# An antibody Fv against the toxin CcdB

The target was the toxin CcdB from Mesorhizobium, and the binder was an antibody Fv.

Target sequence: MARYDVFAGRVEGSYLLDVQSDLLDDFKTRVVIPLLPITMTPPPMRKLHPILEINGRKLIMATHLIATVPAKELGESRLNITRHHDDIVAALDMLFQGF

Starting Fv: VH: EVQLVESGGGLVKPGGSLKLSCTASGFTFSDYIMSWVRQTPEKRLEWVAFINQVGNVKYYPDTVKGRFTISRDNAENTLYLQMSSLKSEDTAIYYCARYDFEEGWYWGLGTTLTVSS VL: DIQMTQSPSSLSASLGGRVTITCKASQDIDDDVAWYQHKPGKGPRLLIHYASILQPGIPSRFSGSGSGRDYSFSISNLEPEDVATYYCLQYYDFQSFGAGTKLELK

Here is the predicted structure of the unmutated complex.
Amino acid sequence: MARYDVFAGRVEGSYLLDVQSDLLDDFKTRVVIPLLPITMTPPPMRKLHPILEINGRKLIMATHLIATVPAKELGESRLNITRHHDDIVAALDMLFQGF
Amino acid sequence: EVQLVESGGGLVKPGGSLKLSCTASGFTFSDYIMSWVRQTPEKRLEWVAFINQVGNVKYYPDTVKGRFTISRDNAENTLYLQMSSLKSEDTAIYYCARYDFEEGWYWGLGTTLTVSS
Amino acid sequence: DIQMTQSPSSLSASLGGRVTITCKASQDIDDDVAWYQHKPGKGPRLLIHYASILQPGIPSRFSGSGSGRDYSFSISNLEPEDVATYYCLQYYDFQSFGAGTKLELK
């Protein structure tokens, strides 16, 4: 289990993005952000809600819906999106420091 | 009910200054990114400023950068637009707008600025 | 700044007809285009985002398409309530509007 791992979401077609530091891998919880289908949202504020391409699908990172979940509820990692690091970090900076 | 009420518009000579206000009610003002948008007499819509929730990050298009300053007072639920070095091209109806992820932009009633000699 | 060139500036069409409005971006904007309806005395109403995604509650006679720099918005089976000014908006880098298209009925 690593930072930027992607897990199945609770809604079909959605996913959970793990944004927790690898230094905290032994914790029983993970900090996650939903990845939602574009059809489920109004127009995103692009810097806060980047659009990420994952396995040929475009998903919106719903950064304002950041949450902590029990690690055992995440299931198996589907893939890792470290290649999107810059977009993810910019969105987190926007969330915590402002637009 | 969500309300955004702009005020402070009027007639100003070129080169003058004016400060617009927007009073918010019906929601937790400090939770929202806010913006000013203007509609010109030709019916064009142009954003003119954005401000984050805390008020420490601001953005402007090149057409107003250096002349306009957005600010907010979260204790008073009020958004401001300080305008200086006004030009005739700044003549417009100015709207206060709230960004919401689930509903998009919610727009106020507007206040009219006329810049004329 | 990304410029959106919207055309035409005005349209006149008959009830039940079809109209098409276009926007051309000054660069590739990866489908980050929304279409808004604006009527006097009301705030703009979001119809479509991400070039083609219809908002909930918007009739299917509204549609959008395009890619890259070139985007289109269409209304079929025109109704009297469709009289409005329509705007494209890019949100790829900050935001900017097209100049608008005023739709009138004959």

The site centred on a proline-rich target loop running from T39 to H49, flanked by L36, I60, A62 and H64, with M94 to G98 nearby. Binder residues are marked VH or VL and numbered sequentially along each chain; unmarked residues belong to the target. Every structure and outcome here came from a computed prediction, and none from an experiment.

Each candidate was compared with the parent sequence, the best design up to that point, and its swaps were kept only where stated. Because swaps came in groups, all explanations are inferences.

## 1. VH I33P/Y99F, VL D32E

VH I33 had no steady contact, VH Y99 grazed P43, P44 and H49, and VL D32 formed a salt bridge with R46. Predicted binding was reduced. No reliable pose emerged, leaving the cause unclear.

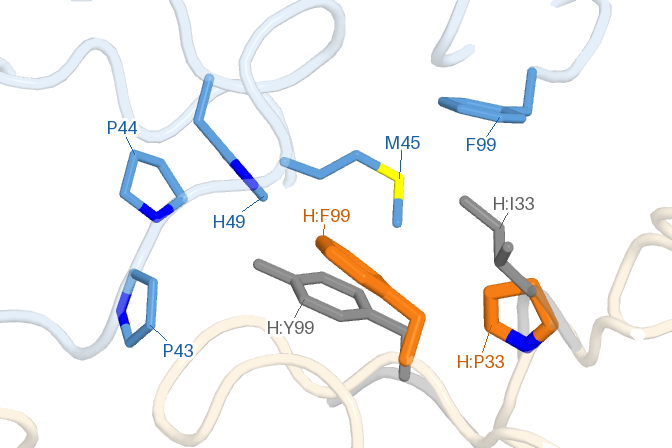
VH Y99F/I33P overlaid on the parent's pose near P43, P44 and H49, with old side chains gray, new ones orange and target residues blue. These views use one predicted model apiece and draw its polar contacts as dashes; only those that persist from model to model count as bonds in the text.

## 2. VH I33L/Y99H, VL D32S

The same positions changed: the uninvolved VH I33, VH Y99 at the edge of the prolines, and VL D32 opposite R46. Predicted binding improved, and this became the parent sequence. VH L33 packed against P44 and H64, and VH H99 against P43 and P44. VL S32 hydrogen-bonded to R46, which also gained backbone bonds with VL D30 and VL Y91. Closer coverage of the loop may have outweighed the lost salt bridge.

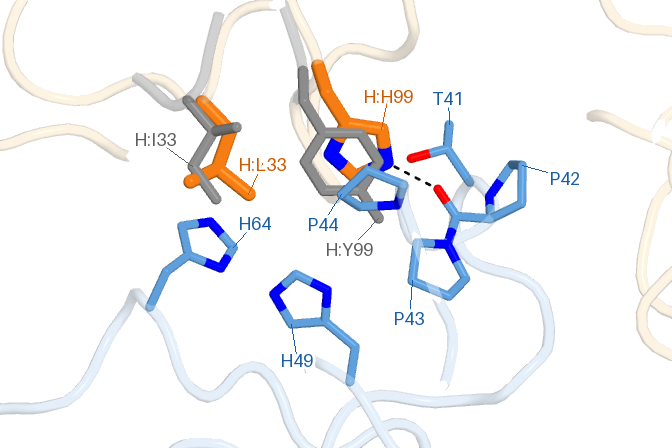
VH Y99H/I33L near P43, P44 and H64, with the old binder overlaid on the new pose.

## 3. VH H99S/E102Y, VL D30Q

VH H99 lay against P43 and P44, VH E102 had no steady partner, and VL D30 formed a salt bridge with R46. Predicted binding was sharply reduced. The complex could not be placed confidently; losing a ring and a complementary charge together may have been responsible.

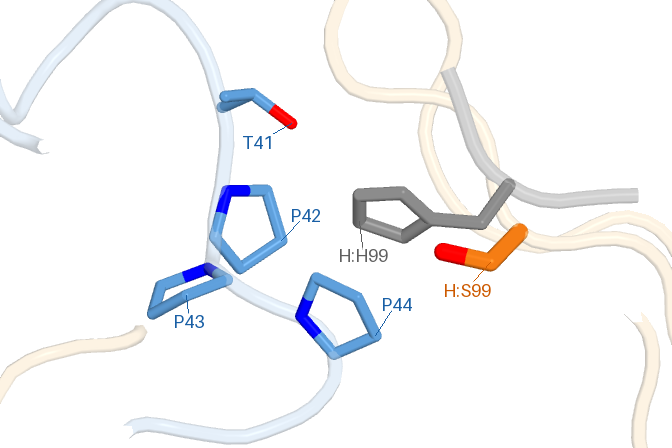
VH H99S beside T41 to P44.

## 4. VH V57A/H99Y, VL Q95P

VH V57 brushed M94, L95 and G98, VH H99 covered the prolines, and VL Q95 packed on P44 and bonded to its backbone. The swaps improved predicted binding and were carried forward. The restored VH Y99 packed on P44 and hydrogen-bonded to T41 and the P42 backbone, while VH F101 gained bonds to T41. VH A57 and VL P95 made only glancing contact. Tyrosine had barely engaged in the starting design, so its value probably depended on its surroundings.

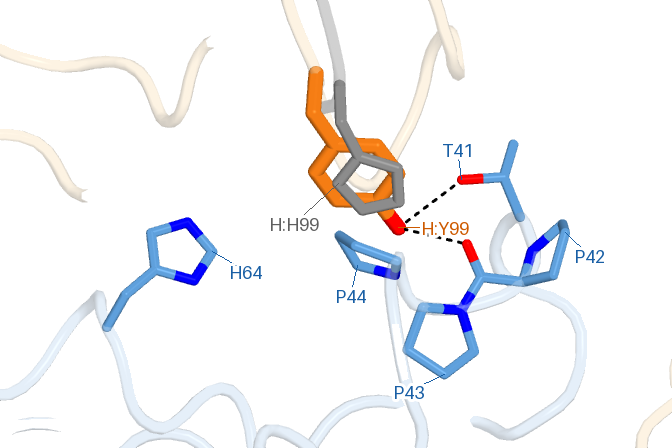
VH H99Y near T41, P42 and P44.

## 5. VH Y99M/D100Y, VL P95L

VH Y99 bonded to T41 and P42, the VH D100 backbone bonded to T41, and VL P95 skimmed P44 and M45. This candidate had reduced predicted binding. VH M99 still packed on P44, VH Y100 found no steady partner, and VL L95 remained peripheral. Lost hydrogen bonding to the loop was a plausible cause.

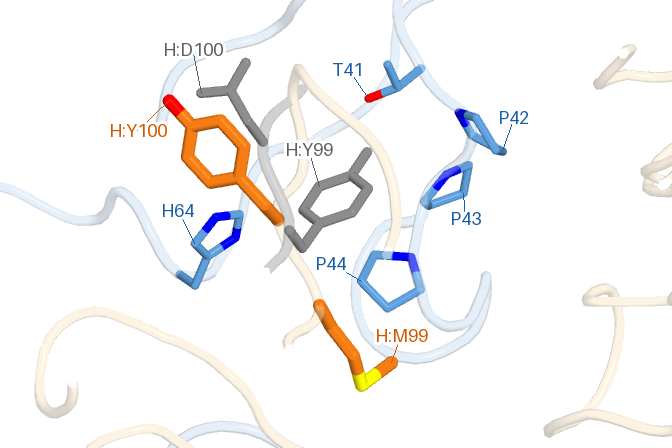
VH Y99M/D100Y beside T41 to P44.

## 6. VH N52F, VL A34P/Y50R

VH N52 and VL A34 lightly touched L95 and P42 respectively, while VL Y50 packed against I38, I51 and K58. Predicted binding was reduced. VH F52 gained packing on L48, H64 and L95, and VL P34 on P42. However, VL R50 sat near the positively charged R46 and K58, where repulsion probably offset those gains.

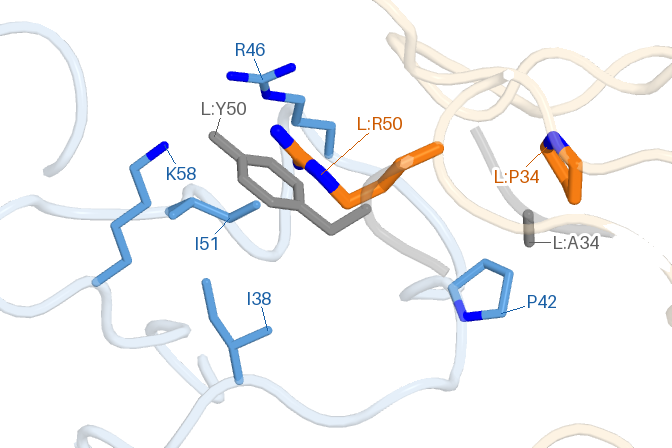
VL Y50R/A34P near P42, R46 and K58.

## 7. VH F50W/Q53Y/F101H

VH F50 rested on P44 and M45, and VH Q53 bonded to the H64 backbone. VH F101 nestled among L36, P43, H49, I60, A62, H64 and L65. A large reduction in predicted binding followed. VH W50 and VH Y53 still packed against the same partners, but VH H101 kept only a backbone bond to T41. Its smaller, polar ring seemed poorly suited to this largely hydrophobic pocket.

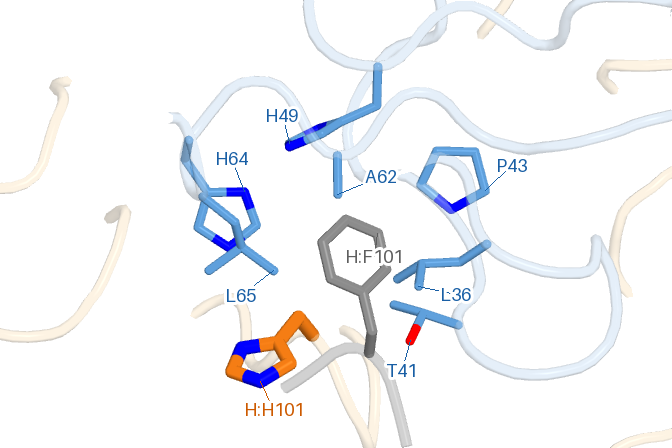
VH F101H among L36, H49, A62, H64 and L65.

## 8. VH A57Q, VL Y50F/I53D

VH A57 grazed M94 and L95, VL Y50 lay on I38, I51 and K58, and VL I53 packed on I38. Together the swaps reduced predicted binding. VH Q57 reached L95, VL F50 settled against R46 and I51, and VL D53 lost steady contact. Giving up nonpolar cover of I38 may have cost more than was gained.

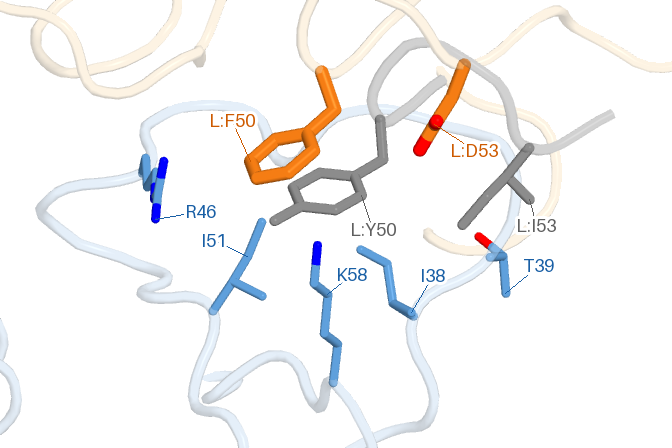
VL Y50F/I53D near I38, R46, I51 and K58.

## 9. VH Q53Y/Y59F, VL Y50Q

VH Q53 engaged H64, and VL Y50 covered I38, I51 and K58. VH Y59 packed on M45, L48, M94 and G98 and bonded to the M94 backbone. Again, predicted binding was reduced. VH Y53 extended to L65 and the I66 backbone, but VH F59, lacking a hydroxyl, lost the M94 bond, and VL Q50 hardly reached the target. Either loss could have contributed.

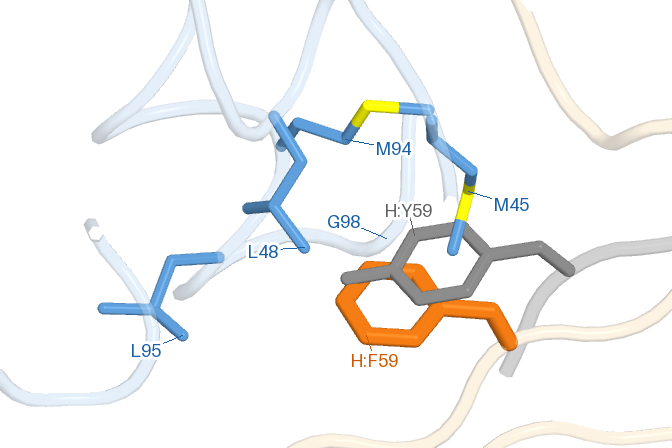
VH Y59F near M45, L48, M94 and L95.

## 10. VH A57T/E102S, VL Y91R

VH A57 was near M94 and L95, and VH E102 packed on M40. VL Y91 lay against P42 and P43, with a backbone bond to R46. Predicted binding was greatly reduced, and no dependable pose was found. Aromatic rings stack well on proline, so arginine was probably a poor substitute, especially near R46.

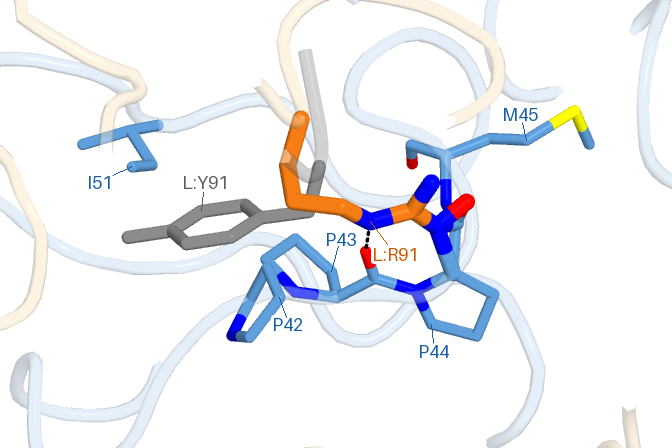
VL Y91R beside P42, P43 and P44.

## 11. VH Q53S/E102L, VL Q55W

VH Q53 contacted H64, VH E102 contacted M40, and VL Q55 skirted T39 to T41. The result was strongly reduced predicted binding. VL W55 packed along T39 to T41, but VH S53 disengaged, VH L102 made little contact, and VH F101 lost P43 and I60. The added bulk may have disturbed the neighbouring fit.

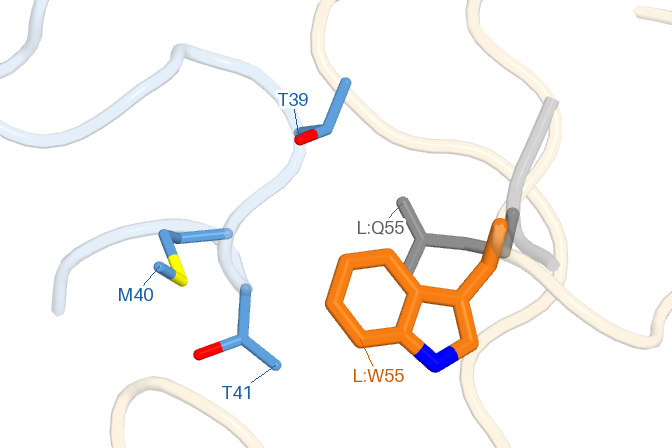
VL Q55W beside T39, M40 and T41.

## 12. VH K58R, VL A34G/H49N

VH K58 grazed G98, and VL A34 grazed P42. The framework residue VL H49 packed on I38 and P42 and bonded to the backbones of I38 and M40. Predicted binding was reduced substantially. VH R58 and VL G34 had no steady contacts, and VL N49 retained only P42. Asparagine was possibly too short to replace histidine's hydrogen bonds.

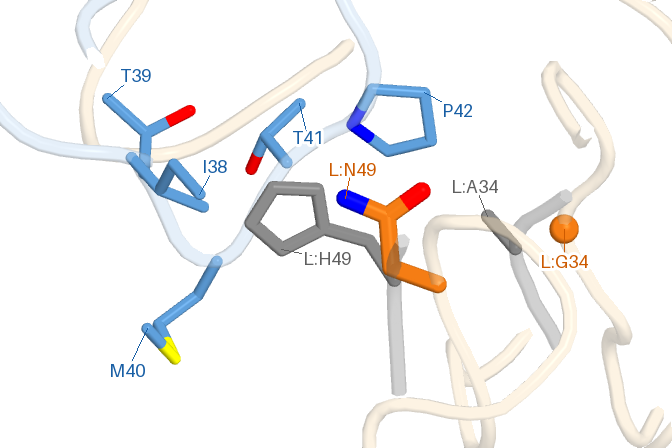
VL H49N/A34G near I38, M40 and P42.

## 13. VH N52T/Q53N, VL S32D

VH N52 barely reached L95, VH Q53 bonded to the H64 backbone, and VL S32 bonded to R46. Predicted binding improved greatly, giving a new parent sequence. VH T52 and VH N53 packed on H64, and VL D32 restored its salt bridge with R46. VH N56 and VH A57 engaged L95, although VH Y99 and VH F101 lost their bonds to T41. Charge pairing and a snugger CDR-H2 probably shared the credit.

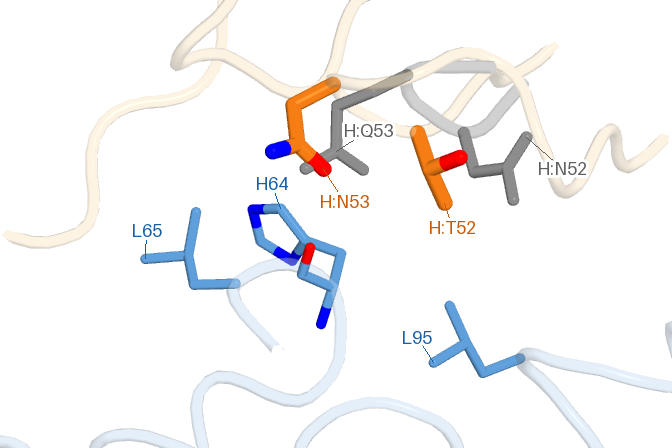
VH Q53N/N52T near H64, L65 and L95.

## 14. VH Y99W, VL D31G/S52N

VH Y99 packed on T41, P43 and P44 and bonded to the P42 backbone; VL D31 and VL S52 had no steady contacts. Predicted binding was reduced. VH W99 kept the same interactions and the VL positions stayed disengaged, so the contacts did not explain the result.

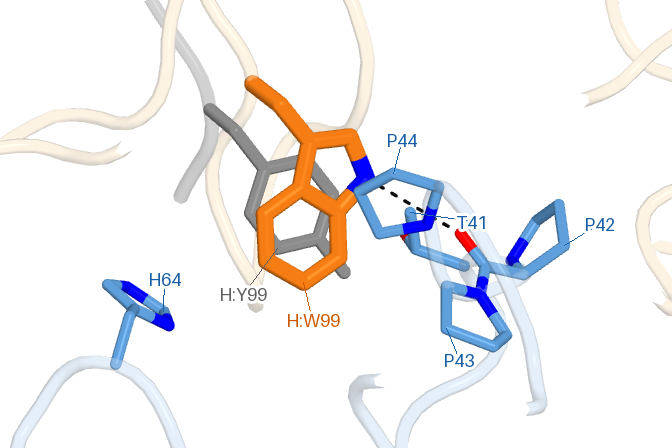
VH Y99W beside T41 to P44.

## 15. VH N56L/F101T/W105I

VH N56 bonded to the L95 backbone, VH F101 filled its pocket, and VH W105 packed on P44. These swaps markedly reduced predicted binding. VH L56 lost the bond, VH T101 reached only L36, and VH I105 left the interface. Removing aromatic packing likely loosened the fit, and CDR-H2 also lost contact with H64.

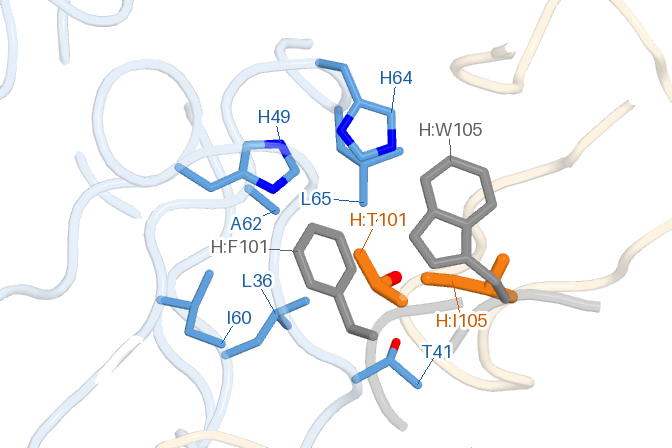
VH F101T/W105I near L36, H49, I60 and H64.

## 16. VH F101G, VL Y92R/P95G

VH F101 occupied the pocket, VL Y92 shared a backbone bond with K47, and VL P95 skimmed P44 and M45. Predicted binding was heavily reduced. The pose shifted, VH G101 made only a backbone bond with T41, and VL R92 and VL G95 scarcely touched the target. The emptied pocket was a likely contributor.

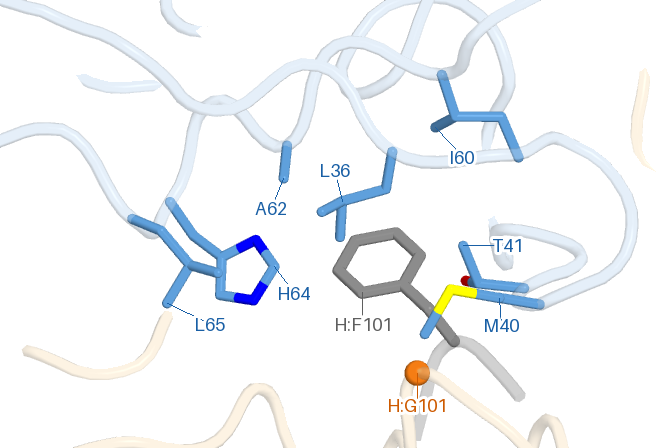
VH F101G near L36, T41, I60 and H64.

## 17. VH F101L, VL Y92F/D93E

VH F101 packed among L36, H49, I60, A62 and H64. VL Y92 bonded to the K47 backbone, and VL D93 formed a salt bridge with K47. The reduction in predicted binding was large. VH L101 kept a backbone bond to T39 but lost the packing, while VL F92 and VL E93 lost their bonds to K47. Even these conservative swaps apparently spoiled the shape match.

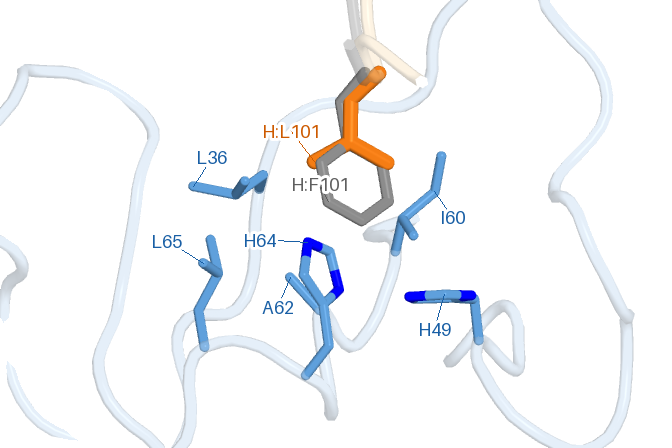
VH F101L among L36, H49, I60, A62 and H64.

## What the target wanted from a binder

Candidate 13 was the best overall, with a confidently modelled interface and predicted binding far better than the start. Its net swaps were VH I33L/N52T/Q53N/V57A and VL Q95P.

Final Fv: VH: EVQLVESGGGLVKPGGSLKLSCTASGFTFSDYLMSWVRQTPEKRLEWVAFITNVGNAKYYPDTVKGRFTISRDNAENTLYLQMSSLKSEDTAIYYCARYDFEEGWYWGLGTTLTVSS VL: DIQMTQSPSSLSASLGGRVTITCKASQDIDDDVAWYQHKPGKGPRLLIHYASILQPGIPSRFSGSGSGRDYSFSISNLEPEDVATYYCLQYYDFPSFGAGTKLELK

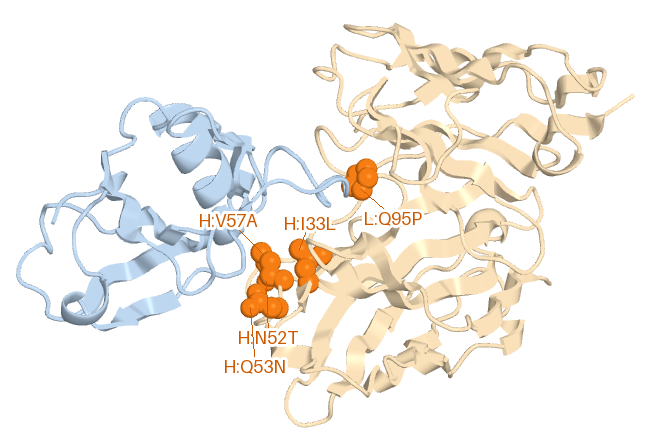
The final complex, with the target pale blue, the binder pale orange and side chains differing from the start as orange spheres.

The predictions favored aromatic side chains at the centre: VH F101 in the pocket around L36, I60 and H64, and VH F50, VH Y99, VH W105 and VL Y91 against the prolines. Every candidate replacing VH F101 had much lower predicted binding, although that swap was never tested alone.

Around this core, they favored aspartates at VL 32 and VL 93 opposite R46 and K47, and VH L33 with compact VH T52 and VH N53 against H64. VH N56, VH Y59 and VL H49 supplied hydrogen bonds to the target's backbone. The predictions argued against new positive charge near R46 and K58, against shrinking the central rings, and against adding bulk at the rim at the expense of existing contacts.